Reshaping a nanobody against a GIY-YIG nuclease

On this GIY-YIG nuclease family protein from Pseudomonadota, the nanobody covers a surface made of the extended N-terminal segment, an exposed strand, and a stretch of loop and helix near the C-terminus. Hydrophobic side chains lie there among backbone groups available for hydrogen bonding. All structures and binding outcomes described here are computed predictions, and none comes from a laboratory measurement.

Target sequence: MTIERTPCVYILASRYNGSVYVGVTSNLIGRVLQHRSGTFDGHTKKYGILRLVYFEVAGTMGSAIMREKQLKRYRRDWKRNLIESDNPAWNDLAVGFGLDPLPA

Starting nanobody: EVQLVESGGGLVQPGGSLTLSCAASGFTSRRINIAWYRQAPGKKRELVAGVYGEILKYYMDSVKGRFTISRDNAKNSVYLQMNSLRAEDTAVYYCAAIVFSRSSGYIEYWGQGTLVTVSS

Predicted structure:
Amino acid sequence: MTIERTPCVYILASRYNGSVYVGVTSNLIGRVLQHRSGTFDGHTKKYGILRLVYFEVAGTMGSAIMREKQLKRYRRDWKRNLIESDNPAWNDLAVGFGLDPLPA
Amino acid sequence: EVQLVESGGGLVQPGGSLTLSCAASGFTSRRINIAWYRQAPGKKRELVAGVYGEILKYYMDSVKGRFTISRDNAKNSVYLQMNSLRAEDTAVYYCAAIVFSRSSGYIEYWGQGTLVTVSS
């Protein structure tokens, strides 16, 4: 599966209202697949932070990186409000791209 | 009520082009994924290409570079431009949308399909 390169900032979660990870990419679907396959050795693999609960498209990679830095400084409450504005149940948005649901 | 209606299918020669349309109505969320799937006789339905929102587009490798998906929110429509068509592209093409529940889960909506035949 190939995605057109589009700057995105995204949030992964371990579960509903669980631990979160903020990232930036120009290939959202590919990056999500990399996280799920365990390709990255790091925090998300170590703690099972794999559910795509939020993303937004940016006009440029520069603005995406700035947004990523901003979101990384958000308080927990502010991140939760951001996610829940369009995804109150913290659904796995990757299912919308045809990916299999993560195991319960 | 959510409805998806495909159109634009037909008979085309190998190497030819065709544009499919998916008219989508009744959605209350601004952020939905609309995707094209196809099913050839005797085969499983497979993803072809999709678009989330206005910009985030994705393609299966078998159609990358030949097919282009686009979306016109003013017309509530998604288009699949198919170029360099091959006999293996012959299938019924469906558009589909996945709408996430406010609780947990999602609902799939499917159109009735439009037939594309690539034959000399």

Residues are numbered sequentially along each chain, without an antibody numbering scheme. In the starting model, the binder's CDR1 reaches target Phe55, Asp86 and Gly96. CDR2 runs beside target Met1 to Glu4 and covers Phe97, while CDR3 lies along target Pro88 to Gly96. Every swap is in the binder, and each mutant is built from and compared with the baseline, the best design so far.

The first mutant, Y58F/Y106F, removes two hydroxyls. Binder Tyr58 touches target Met1, Ile3, Ile29 and Phe97 and hydrogen bonds to the Gly96 backbone, while binder Tyr106 rests on target Val95. The mutant is a poorer predicted binder. It has no reliably modelled pose, and the loss cannot be assigned to either swap.

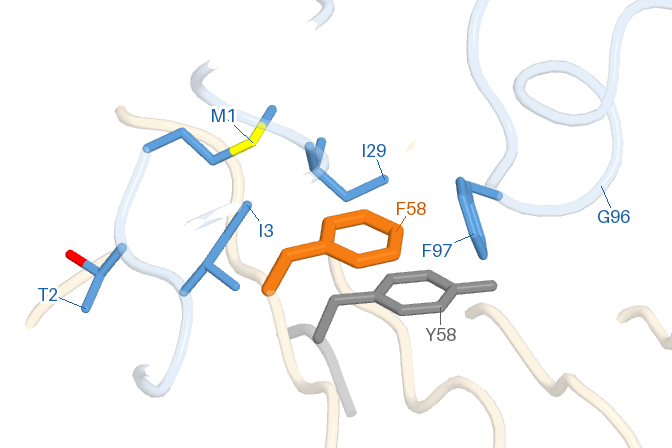
Y58F near target Met1, Ile3, Ile29, Gly96 and Phe97, with the old side chain in gray, the new one in orange and target residues in blue. In every panel, a dashed line is a polar contact in that particular model; the description keeps to bonds found in a majority of the models.

Y106R replaces the ring lying on target Val95 with a flexible, charged side chain. The result is a far poorer predicted binder. Its placement is uncertain, but arginine is plausibly ill suited to covering a hydrophobic valine.

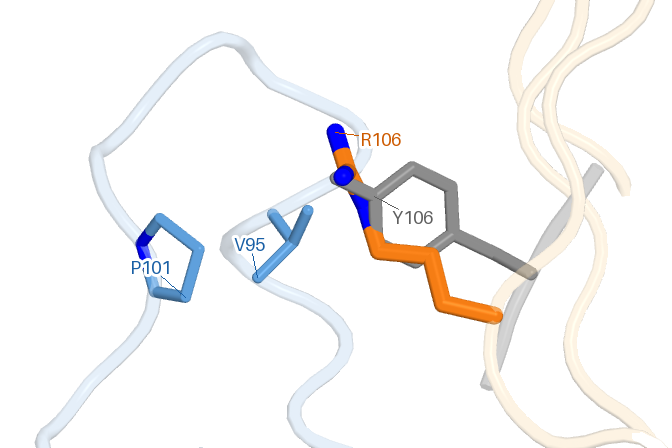
Y106R with target Val95 and Pro101.

N33S shortens a CDR1 residue that touches target Gly96 and hydrogen bonds to its backbone. This mutant is a better predicted binder and becomes the baseline. Ser33 keeps both interactions. Binder Tyr52 now reaches target Leu93 and Gly96 and bonds to the Leu93 backbone, while binder Ile98 and Phe100 lose contact with Gly96. The smaller polar residue may let the target helix settle closer to Tyr52.

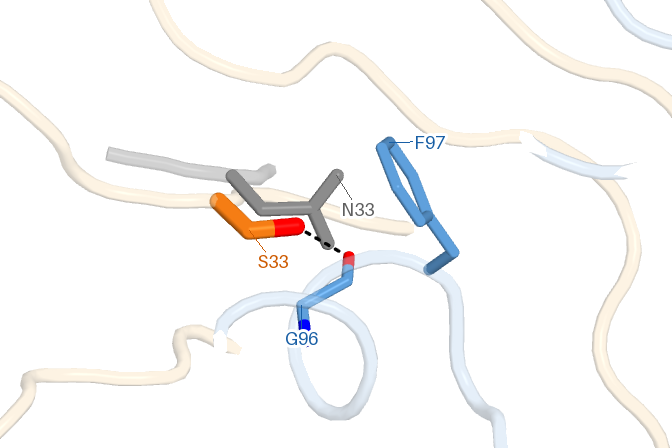
N33S beside target Gly96 and Phe97.

L56I moves the branch point of a side chain that contacts target Ile3, Thr6, Phe55 and Phe97. Predicted binding is about the same, so leucine stays. Ile56 trades target Thr6 for Val57, and binder Tyr59 no longer rests against target Glu4. The patch seems to accept either shape at this size.

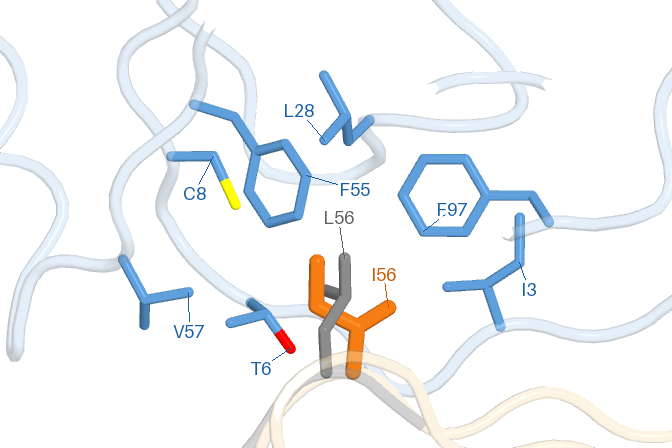
L56I among target Ile3, Thr6, Phe55, Val57 and Phe97.

L56W/F100L enlarges that same leucine and shrinks binder Phe100, which lies across target Asn91, Asp92, Leu93 and Val95. The pair makes a far poorer predicted binder, with no dependable pose. Tryptophan may crowd its site, or leucine may cover too little of the helix, but the two effects cannot be separated.

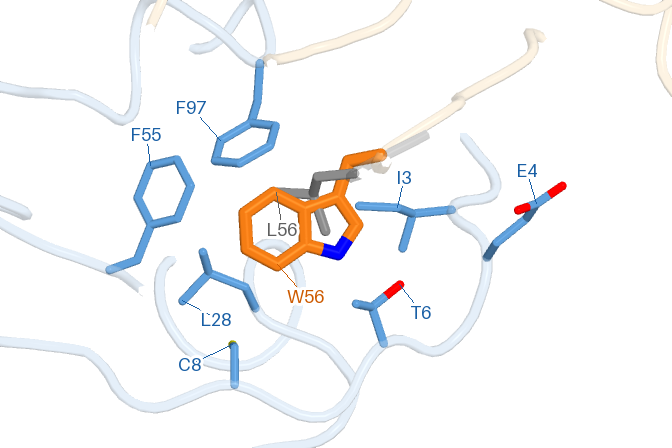
L56W among target Ile3, Thr6, Cys8, Leu28, Phe55 and Phe97.

Y52A removes a ring that touches target Phe55, Leu93, Gly96 and Phe97, along with its hydrogen bond to the Leu93 backbone. This is a poorer predicted binder. Ala52 reaches only Phe97. New contacts from binder Leu56 to target Leu28 and from binder Met60 to target Met1 apparently cannot replace a side chain that spans strand and helix.

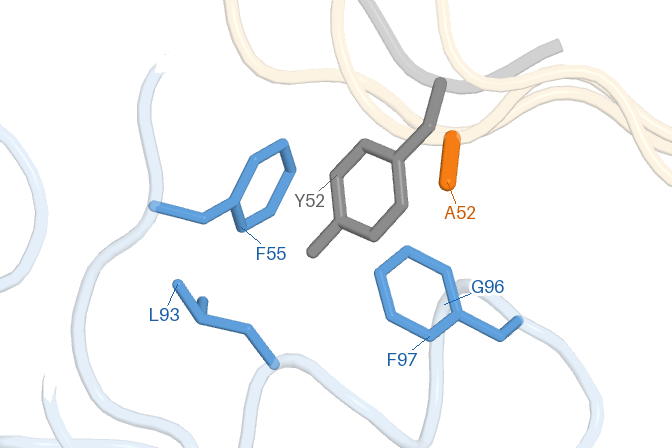
Y52A with target Phe55, Leu93, Gly96 and Phe97.

F100Y adds a hydroxyl to the ring covering target Asn91, Asp92, Leu93 and Val95. The mutant comes out a poorer predicted binder. Tyr100 hydrogen bonds to the backbone of target Asp92, Leu93 and Gly96, but binder Tyr52 loses its bond to Leu93, and binder Arg31 loses a salt bridge to target Asp86. The new bonds may come at the expense of a better existing arrangement.

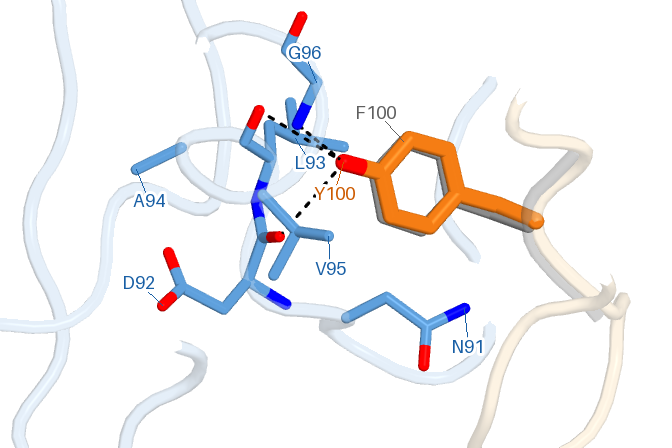
F100Y along target Asn91 to Gly96.

Y52L puts an aliphatic side chain where tyrosine contacts target Phe55, Leu93, Gly96 and Phe97. It is a poorer predicted binder than the baseline. Leu52 loses both the packing and the hydrogen bond at Leu93, and binder Leu56 loses target Phe97. Hydrophobic character alone seems insufficient without tyrosine's reach or hydroxyl.

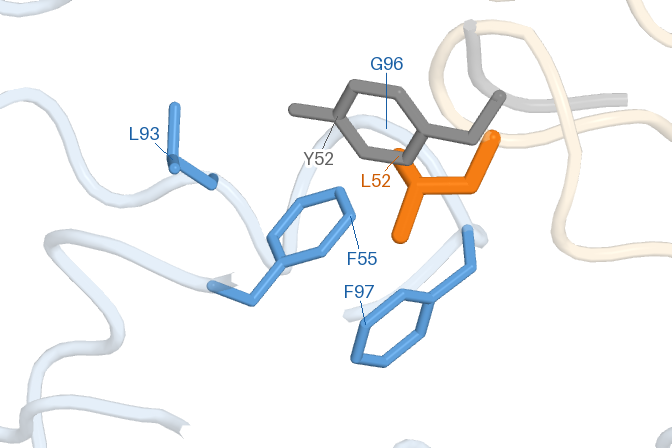
Y52L with target Phe55, Leu93, Gly96 and Phe97.

R102W changes the CDR3 arginine that leans on target Pro88. A poorer predicted binder results. Aromatic rings often stack well on proline, and Trp102 does keep this contact, so the contacts leave the loss unexplained.

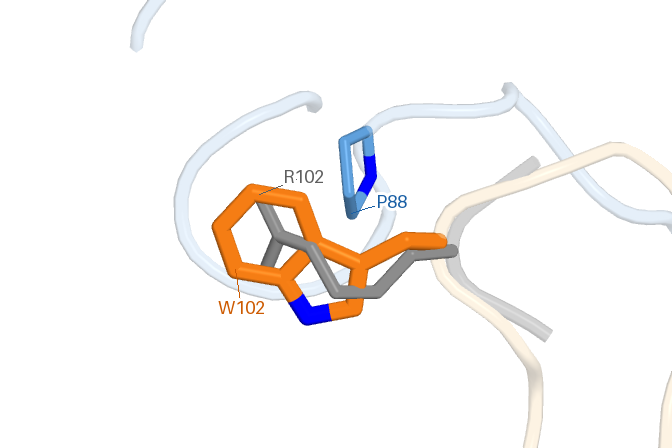
R102W beside target Pro88.

Y58F, now alone, alters the tyrosine that touches target Met1, Ile3, Ile29 and Phe97 and bonds to the Gly96 backbone. It is a better predicted binder, and the swap joins N33S in the baseline. Phe58 gives up the hydrogen bond and, in this model, the Ile3 contact. Binder Asp61 gains a bond to the target Met1 backbone, and binder Ile98 regains target Gly96. This largely nonpolar site may prefer a plain ring. That casts suspicion on Y106F in the first mutant, although that design also lacked Ser33.

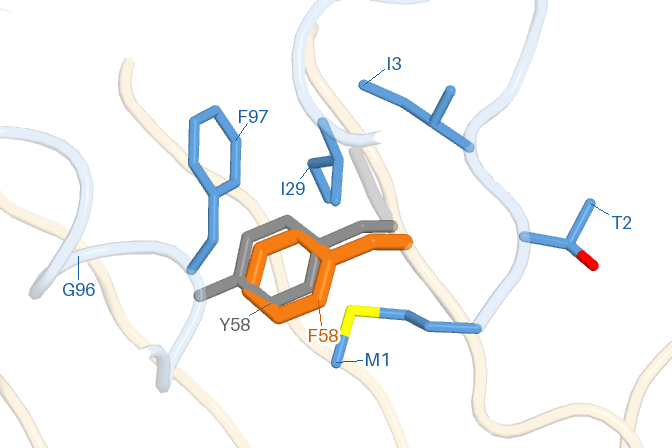
Y58F among target Met1, Ile3, Ile29, Gly96 and Phe97.

R31Y replaces an arginine that bonds to the target Phe55 backbone, forms a salt bridge with Asp86 and touches Leu93. The mutant is a better predicted binder and is carried forward. Tyr31 keeps the backbone bond and fits against target Phe55, Asp86, Asn87 and Leu93. Neighbouring binder Arg30 gains a bond to the Phe55 backbone and packing against Asp86. Broader coverage probably outweighs the lost charge pair.

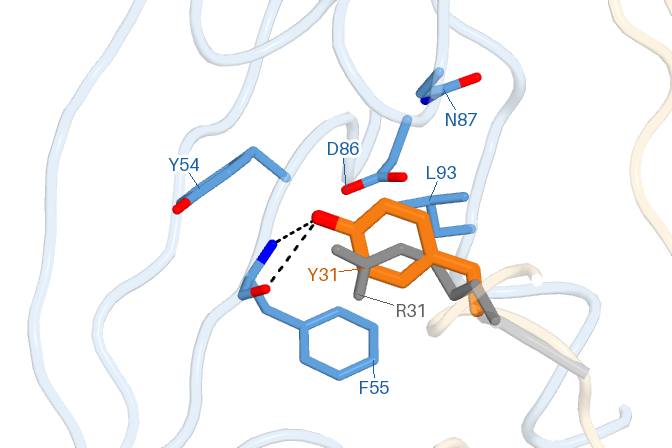
R31Y with target Tyr54, Phe55, Asp86, Asn87 and Leu93.

L56I recurs on this baseline, where the leucine touches target Thr6, Cys8, Phe55, Val57 and Phe97. Predicted binding is essentially unchanged, and the swap is not kept. Ile56 exchanges target Thr6 and Cys8 for Ile3, apparently an even trade.

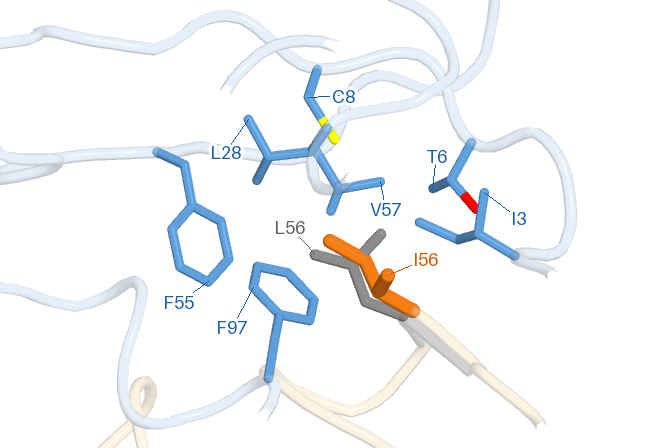
L56I near target Ile3, Thr6, Cys8, Phe55, Val57 and Phe97.

S103R lengthens a CDR3 residue whose backbone hydrogen bonds to target Asn91. The mutant is a comparable predicted binder, so serine remains. Arg103 makes the same bond and adds no contact, suggesting that the main chain does the work here.

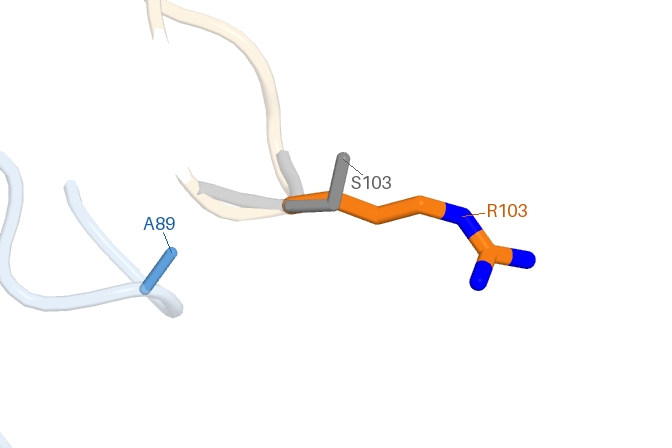
S103R near target Ala89.

Y52A is applied to the current baseline, in which the tyrosine still covers target Phe55, Leu93, Gly96 and Phe97. Once again it gives a poorer predicted binder, with alanine touching only Phe97. Binder Lys57 gains a salt bridge and binder Tyr59 a hydrogen bond to target Glu4, but these seem too little to offset the missing ring.

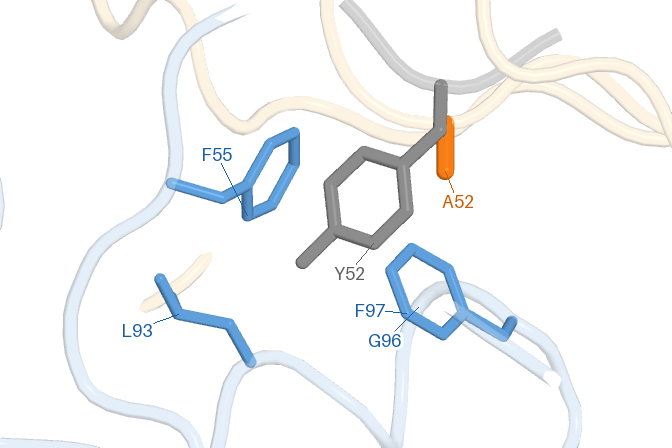
Y52A facing target Phe55, Leu93, Gly96 and Phe97.

K57H changes a residue that lies against target Glu4 and pairs with it backbone to backbone. Predicted binding holds about level, and the baseline stands. His57 preserves both interactions and adds a hydrogen bond to Glu4. Such a bond may gain little over those the same groups can make with water.

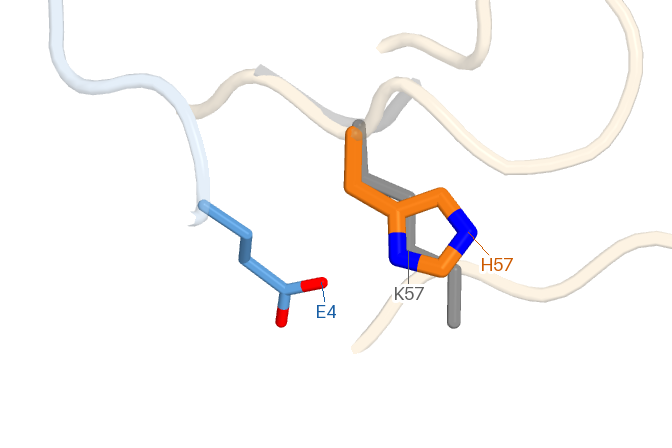
K57H beside target Glu4.

S33T/Y52A adds a methyl to the serine bonded to target Gly96 and removes the ring over target Phe55, Leu93, Gly96 and Phe97. The combination is a poorer predicted binder. Thr33 retains the serine's contacts, while Ala52 keeps only Phe97. Since Y52A is unfavorable alone, it could account for the loss, and the effect of threonine remains unknown.

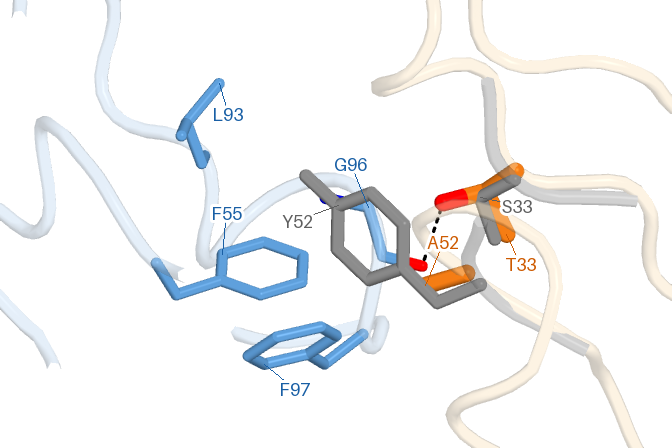
S33T/Y52A with target Phe55, Leu93, Gly96 and Phe97.

S29N/S101L alters binder Ser29, which has no consistent target contact, and binder Ser101, whose backbone bonds to target Asn91. This mutant is a better predicted binder, and both swaps enter the baseline. Asn29 hydrogen bonds to the target Asp86 backbone, Leu101 keeps the Asn91 bond, and binder Arg102 gains a main-chain pairing with target Ala89. The benefit could come from asparagine's longer reach, a shift in CDR3, or both.

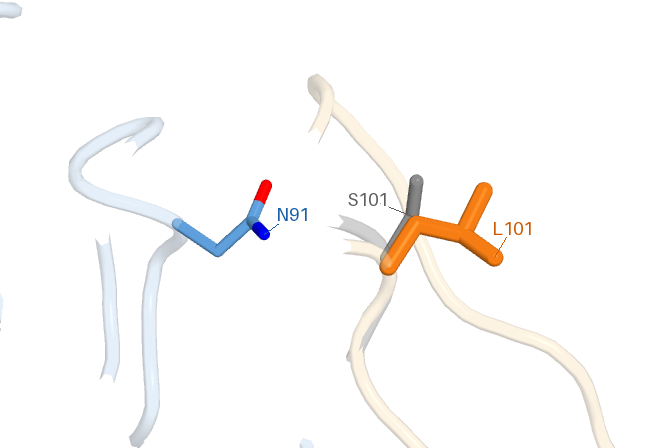
S101L beside target Asn91.

Y59L replaces a tyrosine that touches target Glu4 and pairs through its backbone with target Thr2. The mutant is about as good a predicted binder as the baseline, which is retained. Leu59 keeps the pairing but loses Glu4, while binder Lys57 forms a salt bridge with that glutamate and binder Met60 meets target Met1. The ring appears dispensable here.

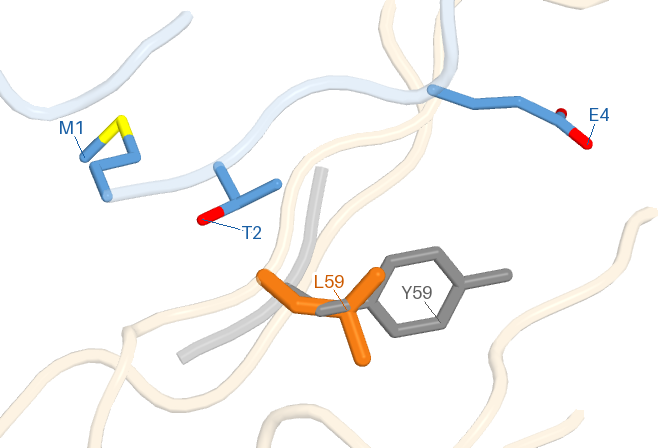
Y59L along target Met1, Thr2 and Glu4.

The best design overall carries S29N/R31Y/N33S/Y58F/S101L. It is a far better predicted binder than the starting nanobody, and its interface is modelled with confidence.

Final nanobody: EVQLVESGGGLVQPGGSLTLSCAASGFTNRYISIAWYRQAPGKKRELVAGVYGEILKFYMDSVKGRFTISRDNAKNSVYLQMNSLRAEDTAVYYCAAIVFLRSSGYIEYWGQGTLVTVSS

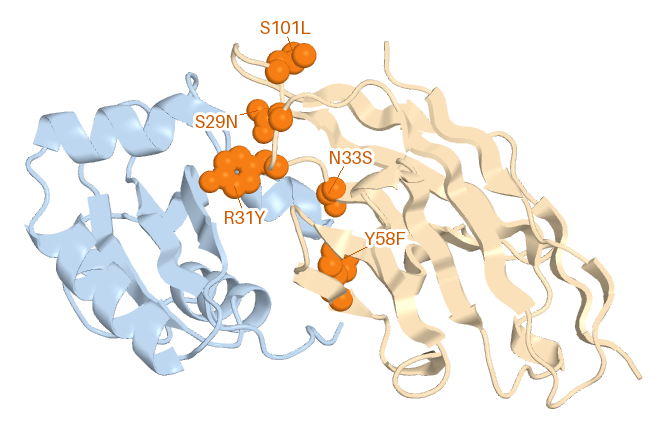
The final complex, with the target in pale blue, the binder in pale orange and the side chains changed from the start as orange spheres.

Against this target, the predictions favor aromatic cover over the hydrophobic surface around target Phe55, Leu93 and Phe97. Binder position 52 does best with tyrosine, which spans that surface and bonds to the Leu93 backbone. Position 31 prefers tyrosine to arginine, and position 58 prefers phenylalanine to tyrosine. Between these rings, a small polar serine at 33 suits target Gly96, and either leucine or isoleucine serves at 56. In CDR3, the predictions favor keeping Phe100 and Tyr106 over target Val95 and Arg102 against target Pro88.

Around this center, the favored designs make main-chain hydrogen bonds from binder positions 57 and 59 to the target's N-terminal segment, and from 101, 103 and 105 to target Asn91. The side chains tried at 57, 59 and 103 make little difference, and binder Asn29 and Leu101 are supported only as a pair. The predictions argue against alanine or leucine at 52, a hydroxyl on Phe100, tryptophan at 102, arginine at 106, and the combinations L56W/F100L and Y58F/Y106F. They favor well-fitted rings and preserved backbone pairing more consistently than they favor extra hydrogen bonds or salt bridges.